Mutational analysis of a minibinder against RsmD

The target is the bacterial 16S rRNA (guanine(966)-N(2))-methyltransferase RsmD.

Target sequence: MRIIGGSARGARLKTPRTRGIRPTSDRVRQSIFDLLGQRMDGLRVLDLFAGTGALGLEALSRGAAHCTFVERDRRHARLIRQNLRALGFEDRARVVVGDALSLRLADVAFDLVFADPPYAMPAERVVGRIAAEPERLLEGARVVVEHDRRSAAPARVPPLCRTLERRYGDTMVSLYRVRDVG

Starting minibinder sequence: DPNVYSRSKSPKGKAYEKANKLIFKLRKDYYKVLKENAKKPMPAKEVKKILKAVRKYLKKLKKLVKKTGIDVNTERWEKSAKKILKILKENQ

All structures and effects reported here are predictions from a structural model, plausible but not verified by experiment.

The first candidate introduces N3K into the starting design, which is the parent until a candidate improves on it. Binder Asn3, in the N-terminal loop, makes a backbone hydrogen bond with target Val97 and rests against target Leu103. The candidate is a far poorer predicted binder, with no reliable placement on the target. A long, positive side chain may be unwelcome beside this backbone pairing.

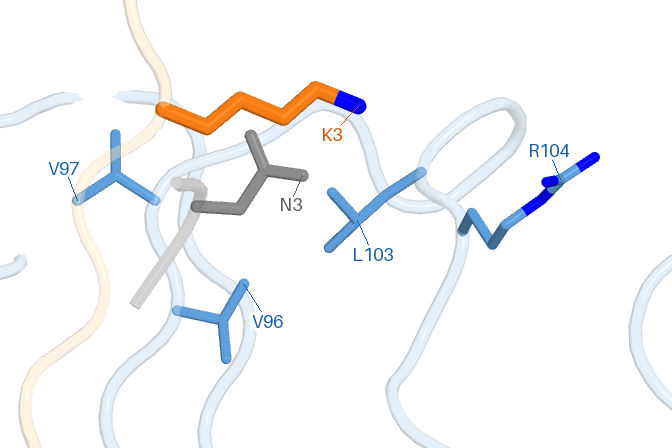
N3K near target Val96, Val97, Leu103 and Arg104, with the old side chain in gray, the new one in orange and target residues in blue. Only one of the repeated predictions is pictured each time, with dashes for its possible hydrogen bonds; the discussion ignores those that don't recur across predictions.

The next candidate combines S8Y and R27K. Binder Ser8, in the loop, touches target Glu90 and hydrogen-bonds to Asp91. Binder Arg27, in helix 1, bonds to the target backbone at Pro134, Glu135 and Leu137 and lies against Leu138. Predicted affinity is much lower, and no dependable complex emerges. Either substitution could disrupt hydrogen bonds, but their effects cannot be separated.

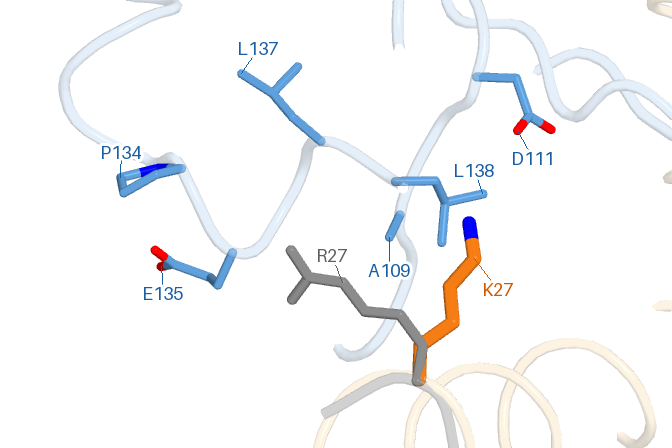
R27K, overlaid on the parent's pose, with target Ala109, Asp111, Pro134, Glu135, Leu137 and Leu138.

L34V and R76K alter binder Leu34, which grazes target Val181 from helix 1, and binder Arg76, which forms a salt bridge with target Asp111 from helix 3. By the model, this candidate is far less likely to bind, and its position is uncertain. Lysine keeps the charge but may not reproduce arginine's geometry, while valine is less suited to a helix than leucine.

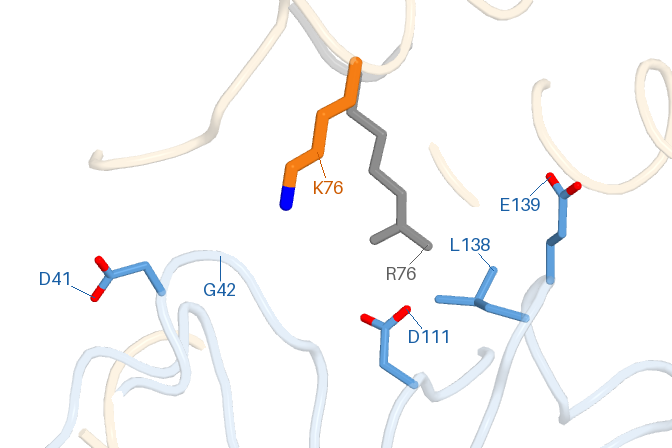
R76K, overlaid on the parent's pose, with target Asp111, Leu138 and Glu139.

P2A changes binder Pro2, a loop residue with no lasting contact with the target. The result is a much poorer predicted binder that cannot be placed reliably. The contacts do not explain this loss.

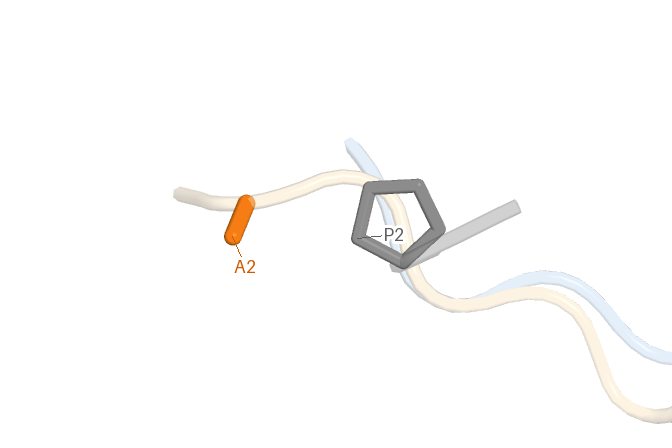
P2A, overlaid on the parent's pose, with no target residue near enough to draw.

S6T and S8A both fall in the binder's N-terminal loop. Ser6 touches target Arg81 and pairs with the backbone of target Val95, while Ser8 hydrogen-bonds to target Asp91. Predicted affinity falls sharply, leaving no well-defined complex. Alanine lacks the hydroxyl that bonded to Asp91, and threonine's branch close to the backbone may also disturb the pairing.

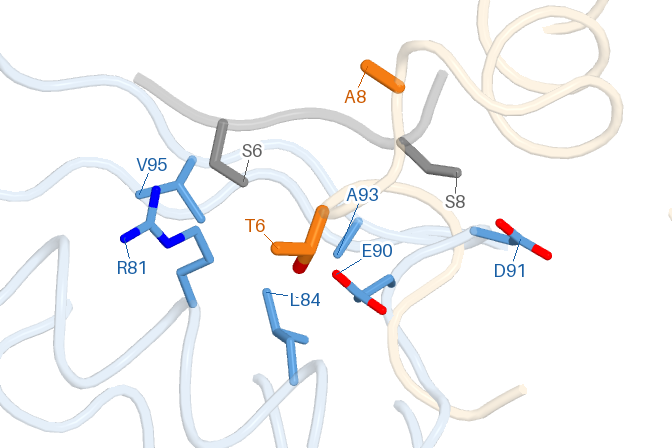
S6T and S8A, overlaid on the parent's pose, with target Arg81, Glu90, Asp91 and Val95.

S6I replaces the same serine beside target Arg81 and Val95, and K35V changes a helix 1 lysine that only brushes target Val181. This candidate is far less likely to bind, by the model, and has no trustworthy pose. Isoleucine, like threonine, branches at the beta carbon, which hints that this shape suits position 6 poorly, although neither mutation is tested alone.

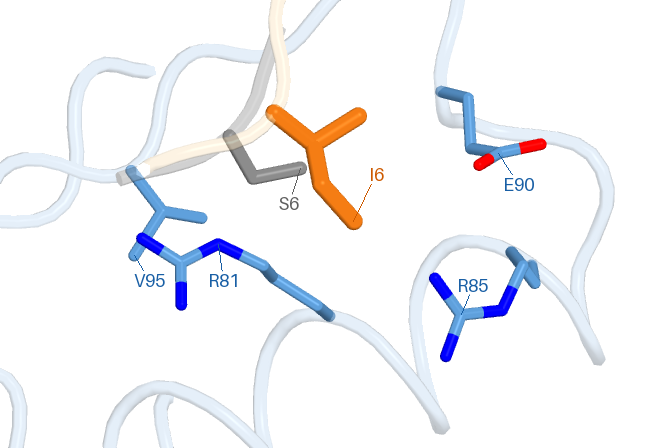
S6I with target Arg81, Arg85, Glu90 and Val95.

S6F and R7Q change binder Ser6, with its contacts to target Arg81 and Val95, and binder Arg7, which lightly touches target Ala93 and Arg94. The candidate is a better predicted binder and becomes the parent. Phe6 keeps the serine's contacts, including the backbone bond, and reaches target Glu90, while Gln7 remains peripheral. Binder Tyr16 gains contact with target Ala65, but binder Tyr5 loses target Arg81, and binder Ser8 no longer packs against target Glu90 and Asp91. The ring may cover the aliphatic parts of Arg81 and Glu90, and removing a positive charge near Arg94 may also help.

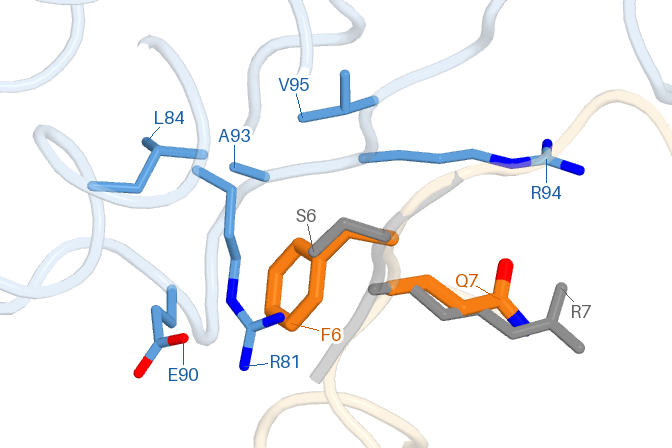
S6F and R7Q with target Arg81, Leu84, Glu90, Ala93, Arg94 and Val95.

F6W and F24H exchange two binder rings. Phe6 lies against target Arg81, Glu90 and Val95, and Phe24, in helix 1, covers target Asp107, Val108, Ala109 and Glu135. Predicted affinity is far lower than the parent's. Trp6 adds contacts with target Leu84 and Ala93, whereas His24 retains only Asp107 and Val108, and binder Arg27 stops packing against Glu135. The smaller, more polar ring at position 24 is the likelier cause.

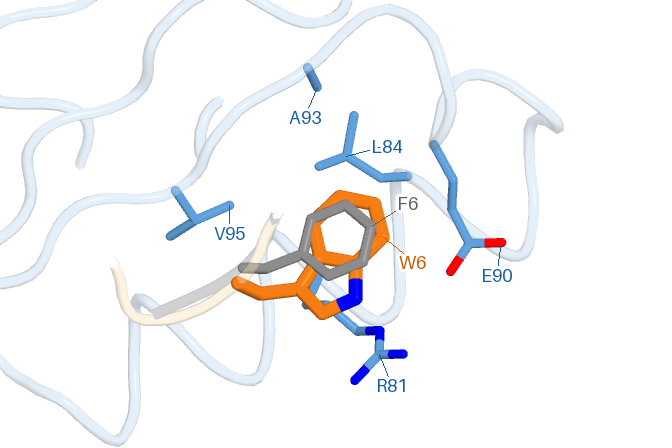
F6W with target Arg81, Leu84, Glu90, Ala93 and Val95.

N3D is paired with N20W. Binder Asn3 contacts target Val97 and Leu103, while binder Asn20, in helix 1, hydrogen-bonds to target Arg44 and touches Val108. The pair gives a much poorer predicted binder. Asp3 preserves the old contacts. Trp20 lies against target Arg44, Ala65 and His66 but loses the hydrogen bond, suggesting that bulk is a poor substitute for a polar partner here. A cost from the new charge at position 3 cannot be excluded.

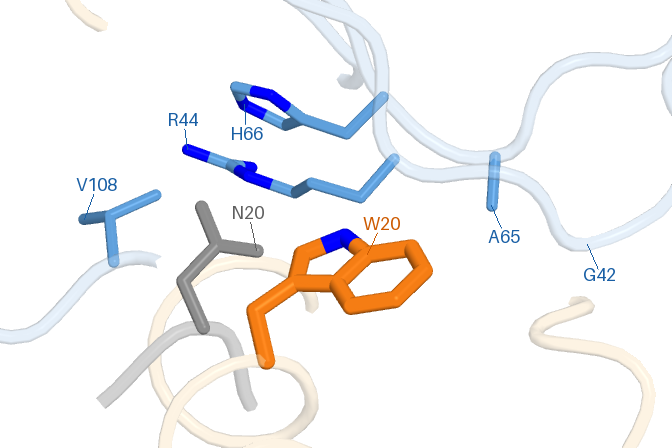
N20W with target Gly42, Arg44, Ala65, His66 and Val108.

Y5L acts on binder Tyr5, which spans Arg74, Ala77 and Arg78 of a target helix and Val95 and Val97 of a target strand. Predicted affinity is higher, and the mutation is carried forward. Leu5 gives up Arg74 but keeps the other contacts and the backbone bond to Val95. Elsewhere, binder Lys21 meets target Asp107, and binder Arg27 shifts its packing from target Glu135 to Ala109. A compact aliphatic side chain probably fits the nonpolar surface of Ala77 and the two valines better than a phenol does.

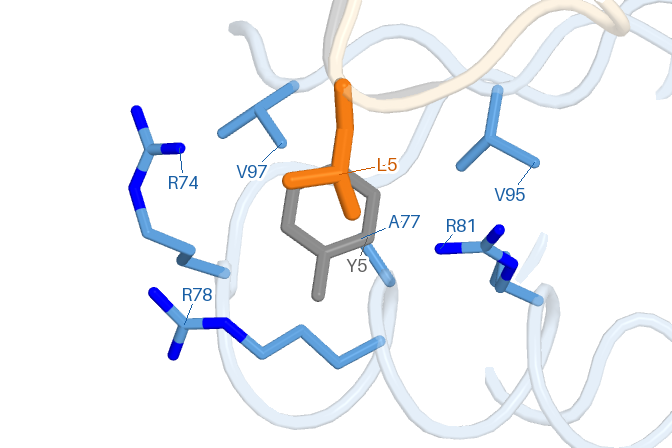
Y5L with target Arg74, Ala77, Arg78, Arg81, Val95 and Val97.

V4L lengthens the neighbouring binder residue, Val4, which leans on target Arg94. Predicted affinity is essentially unchanged, so the parent stays. Leu4 touches the same arginine. Binder Gln7 and Glu17 gain hydrogen bonds to target Arg94 and His66, respectively, and binder Asn20 touches target Val108, while binder Lys21 leaves target Asp107. These rearrangements apparently bring no net benefit.

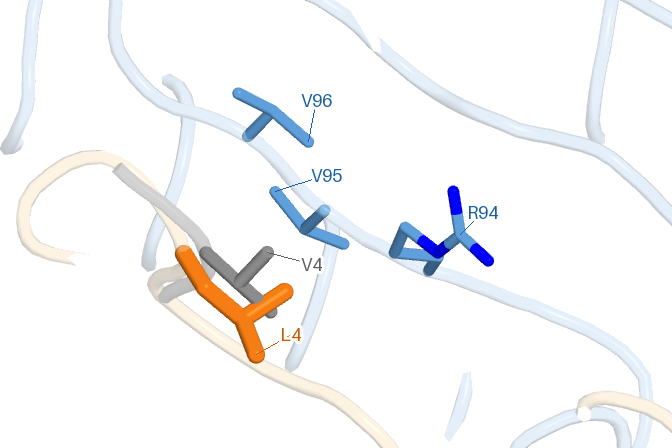
V4L with target Arg94, Val95 and Val96.

R27Q and D71N are introduced together. Binder Arg27 touches target Ala109 and Leu138 and bonds to the backbone of Pro134, Glu135 and Leu137. Binder Asp71, in a loop, grazes target Ala65. The candidate is more likely to bind, by the model, and becomes the parent. Gln27 keeps the bonds to Glu135 and Leu137 and fits against Ala109, Glu135 and Leu138, while Asn71 only skims target Gly42, Gly63 and Ala65. Binder Leu34 gains contact with target Val181, and binder Phe24 loses Ala109. A neutral amide seems sufficient for this stretch of target backbone, though either mutation could account for the gain.

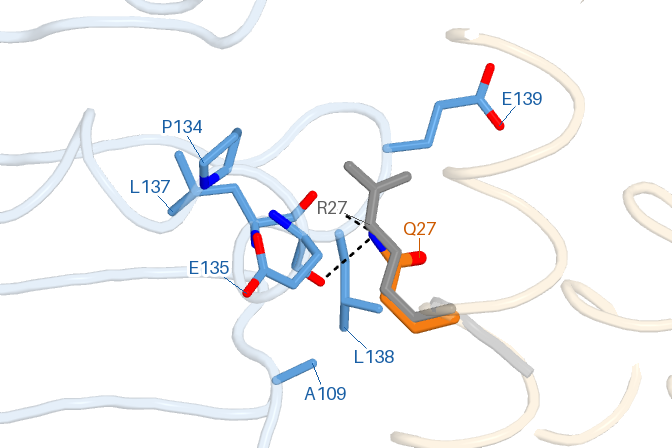
R27Q with target Ala109, Pro134, Glu135, Leu137, Leu138 and Glu139.

I23V shortens binder Ile23, a helix 1 residue resting against target Arg44. The candidate is a comparable predicted binder and is not kept. Val23 still reaches Arg44, so isoleucine's extra carbon appears to matter little.

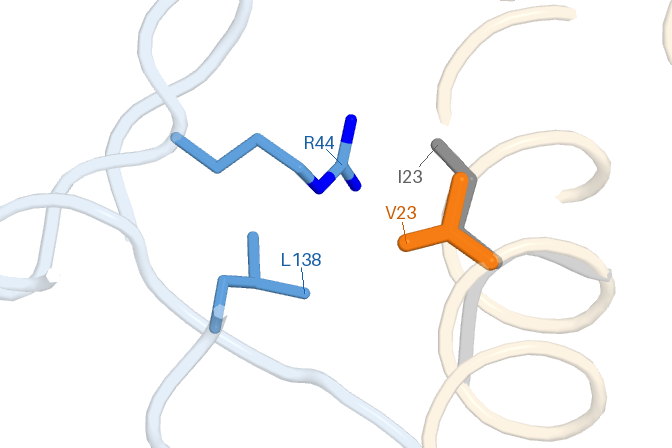
I23V with target Arg44 and Leu138.

F24E and K35M both lie in the binder's helix 1. Phe24 covers target Asp107, Val108, Glu135 and Arg136, and Lys35 has only slight contact with target Val181. Predicted affinity drops steeply. Glu24 hydrogen-bonds to the backbone of Asp107 and Val108, but it loses Glu135 and Arg136 and brings its negative charge close to that of Asp107. Met35 settles against Val181, and binder Arg76 loses its bond to the backbone of target Glu139. Repulsion and lost ring packing probably outweigh the new bonds.

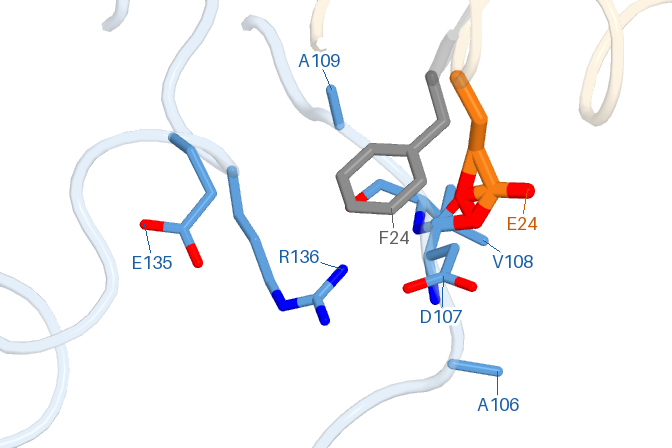
F24E with target Ala106, Asp107, Val108, Ala109, Glu135 and Arg136.

F6W and K35V now appear in one candidate, replacing binder Phe6, beside target Arg81, Glu90 and Val95, and binder Lys35, at the edge of target Val181. By the model, binding is about as likely as before, and the parent is retained. Trp6 again adds target Leu84 and Ala93, and Val35 remains marginal. Unless their effects cancel, both mutations are tolerated. This points to F24H and S6I as the causes of the earlier losses, although those candidates had different parents.

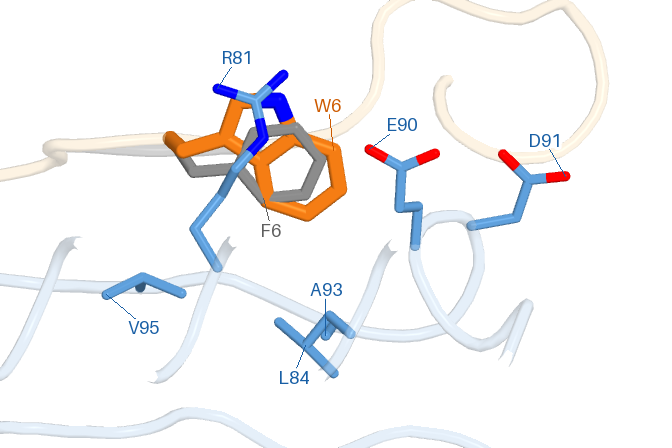
F6W with target Arg81, Leu84, Glu90, Asp91, Ala93 and Val95.

G13V and E17Q alter the early part of helix 1, where binder Gly13 grazes target Asp91 and binder Glu17 forms a salt bridge with target Arg94. The candidate is a far poorer predicted binder. Val13 presses against Asp91, but Gln17 has no persistent partner. Binder Gln7 moves against Arg94, binder Lys12 loses Asp91, and binder Gln27 loses its bond to target Glu135. The missing salt bridge is a plausible cause, as is crowding at the former glycine.

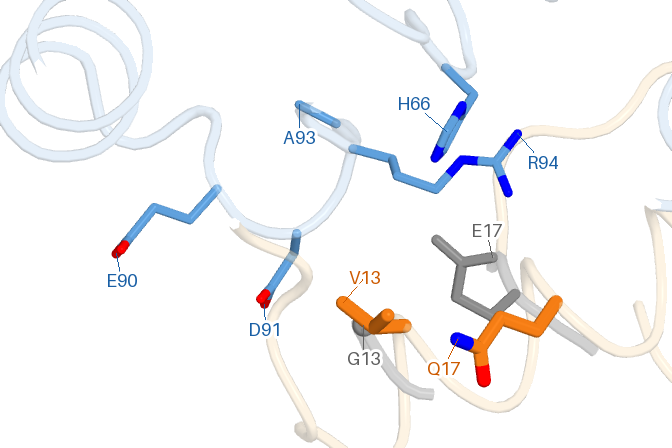
E17Q and G13V with target His66, Glu90, Asp91, Ala93 and Arg94.

F24L and Y31R replace two aromatic residues of the binder's helix 1. Phe24 contacts target Asp107, Val108, Glu135 and Arg136, and Tyr31 lies across target Pro134, Glu135 and Val181. Predicted affinity is much lower. Leu24 touches only target Asp107 and Ala109, and Arg31 trades the ring's packing for bonds to the target backbone at Pro134 and Leu137. Binder Tyr16 gains target Ala65 and Asp91, while binder Lys21 and Gln27 lose Asp107 and Ala109, respectively. This surface seems to favor a broad ring at one or both positions.

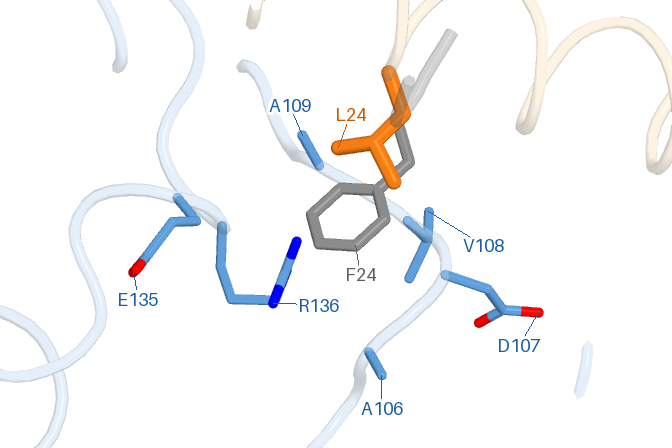
F24L with target Ala106, Asp107, Val108, Ala109, Glu135 and Arg136.

S8Y and Y31V change binder Ser8, hydrogen-bonded to target Asp91, and binder Tyr31, which covers target Pro134, Glu135 and Val181. The model makes this candidate far less likely to bind. Tyr8 touches target Glu90 and Asp91 without the hydrogen bond, and Val31 reaches only Glu135. Among other shifts in contacts, binder Tyr30 loses its bond to target Glu139 and binder Arg76 leaves target Leu138. Both the lost serine bond and the reduced coverage at position 31 may contribute.

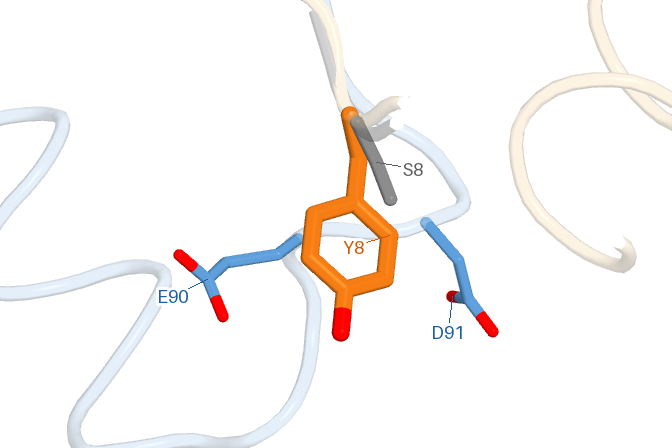
S8Y with target Glu90 and Asp91.

The best design overall carries Y5L, S6F, R7Q, R27Q and D71N. It is a far better predicted binder than the starting design, and its interface is modelled with confidence.

Final sequence: DPNVLFQSKSPKGKAYEKANKLIFKLQKDYYKVLKENAKKPMPAKEVKKILKAVRKYLKKLKKLVKKTGINVNTERWEKSAKKILKILKENQ

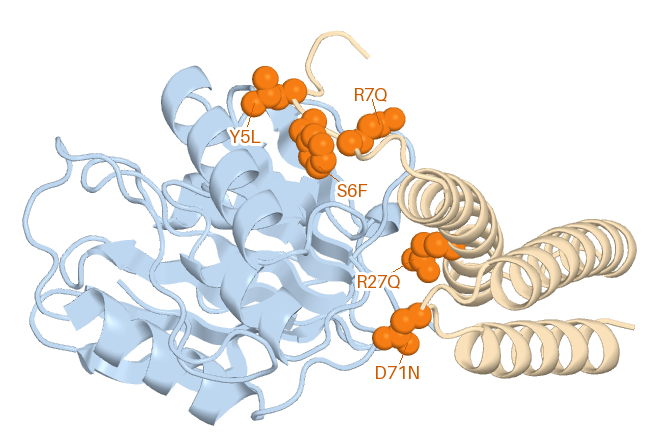
The final complex, with the target in pale blue, the binder in pale orange and side chains that differ from the start as orange spheres.

The predictions favor a binder whose N-terminal loop pairs its backbone with target Val95 and Val97 through positions 3, 5 and 6. Leucine at binder position 5, facing target Ala77 and those valines, is the only improvement isolated by a single mutation. Position 6 appears to suit an aromatic ring against target Arg81 and Glu90, with no evident advantage for tryptophan over phenylalanine. Small hydroxyl side chains at binder positions 8 and 10 supply hydrogen bonds to target Asp91.

Along the binder's helix 1, the favored arrangement has an acidic residue at 17 for target Arg94, a small amide at 20 for target Arg44 and His66, aromatic rings at 24 and 31, and glutamine at 27 for the target backbone at Glu135 and Leu137. In helix 3, binder Arg76 and Lys83 pair with target Asp111 and Glu139, respectively, and binder Trp77 covers target Leu138, although positions 77 and 83, like 10, are untested. Binder positions 4 and 23 tolerate modest aliphatic changes.

The predictions disfavor alanine at binder position 2 and lysine at 3. With less certainty, because the evidence comes from paired mutations, they also argue against beta-branched residues at 6, the loss of the polar interactions at 8, 17 and 20, lysine at 27 or 76, and replacement of the rings at 24 and 31, including any change that places a negative charge beside target Asp107.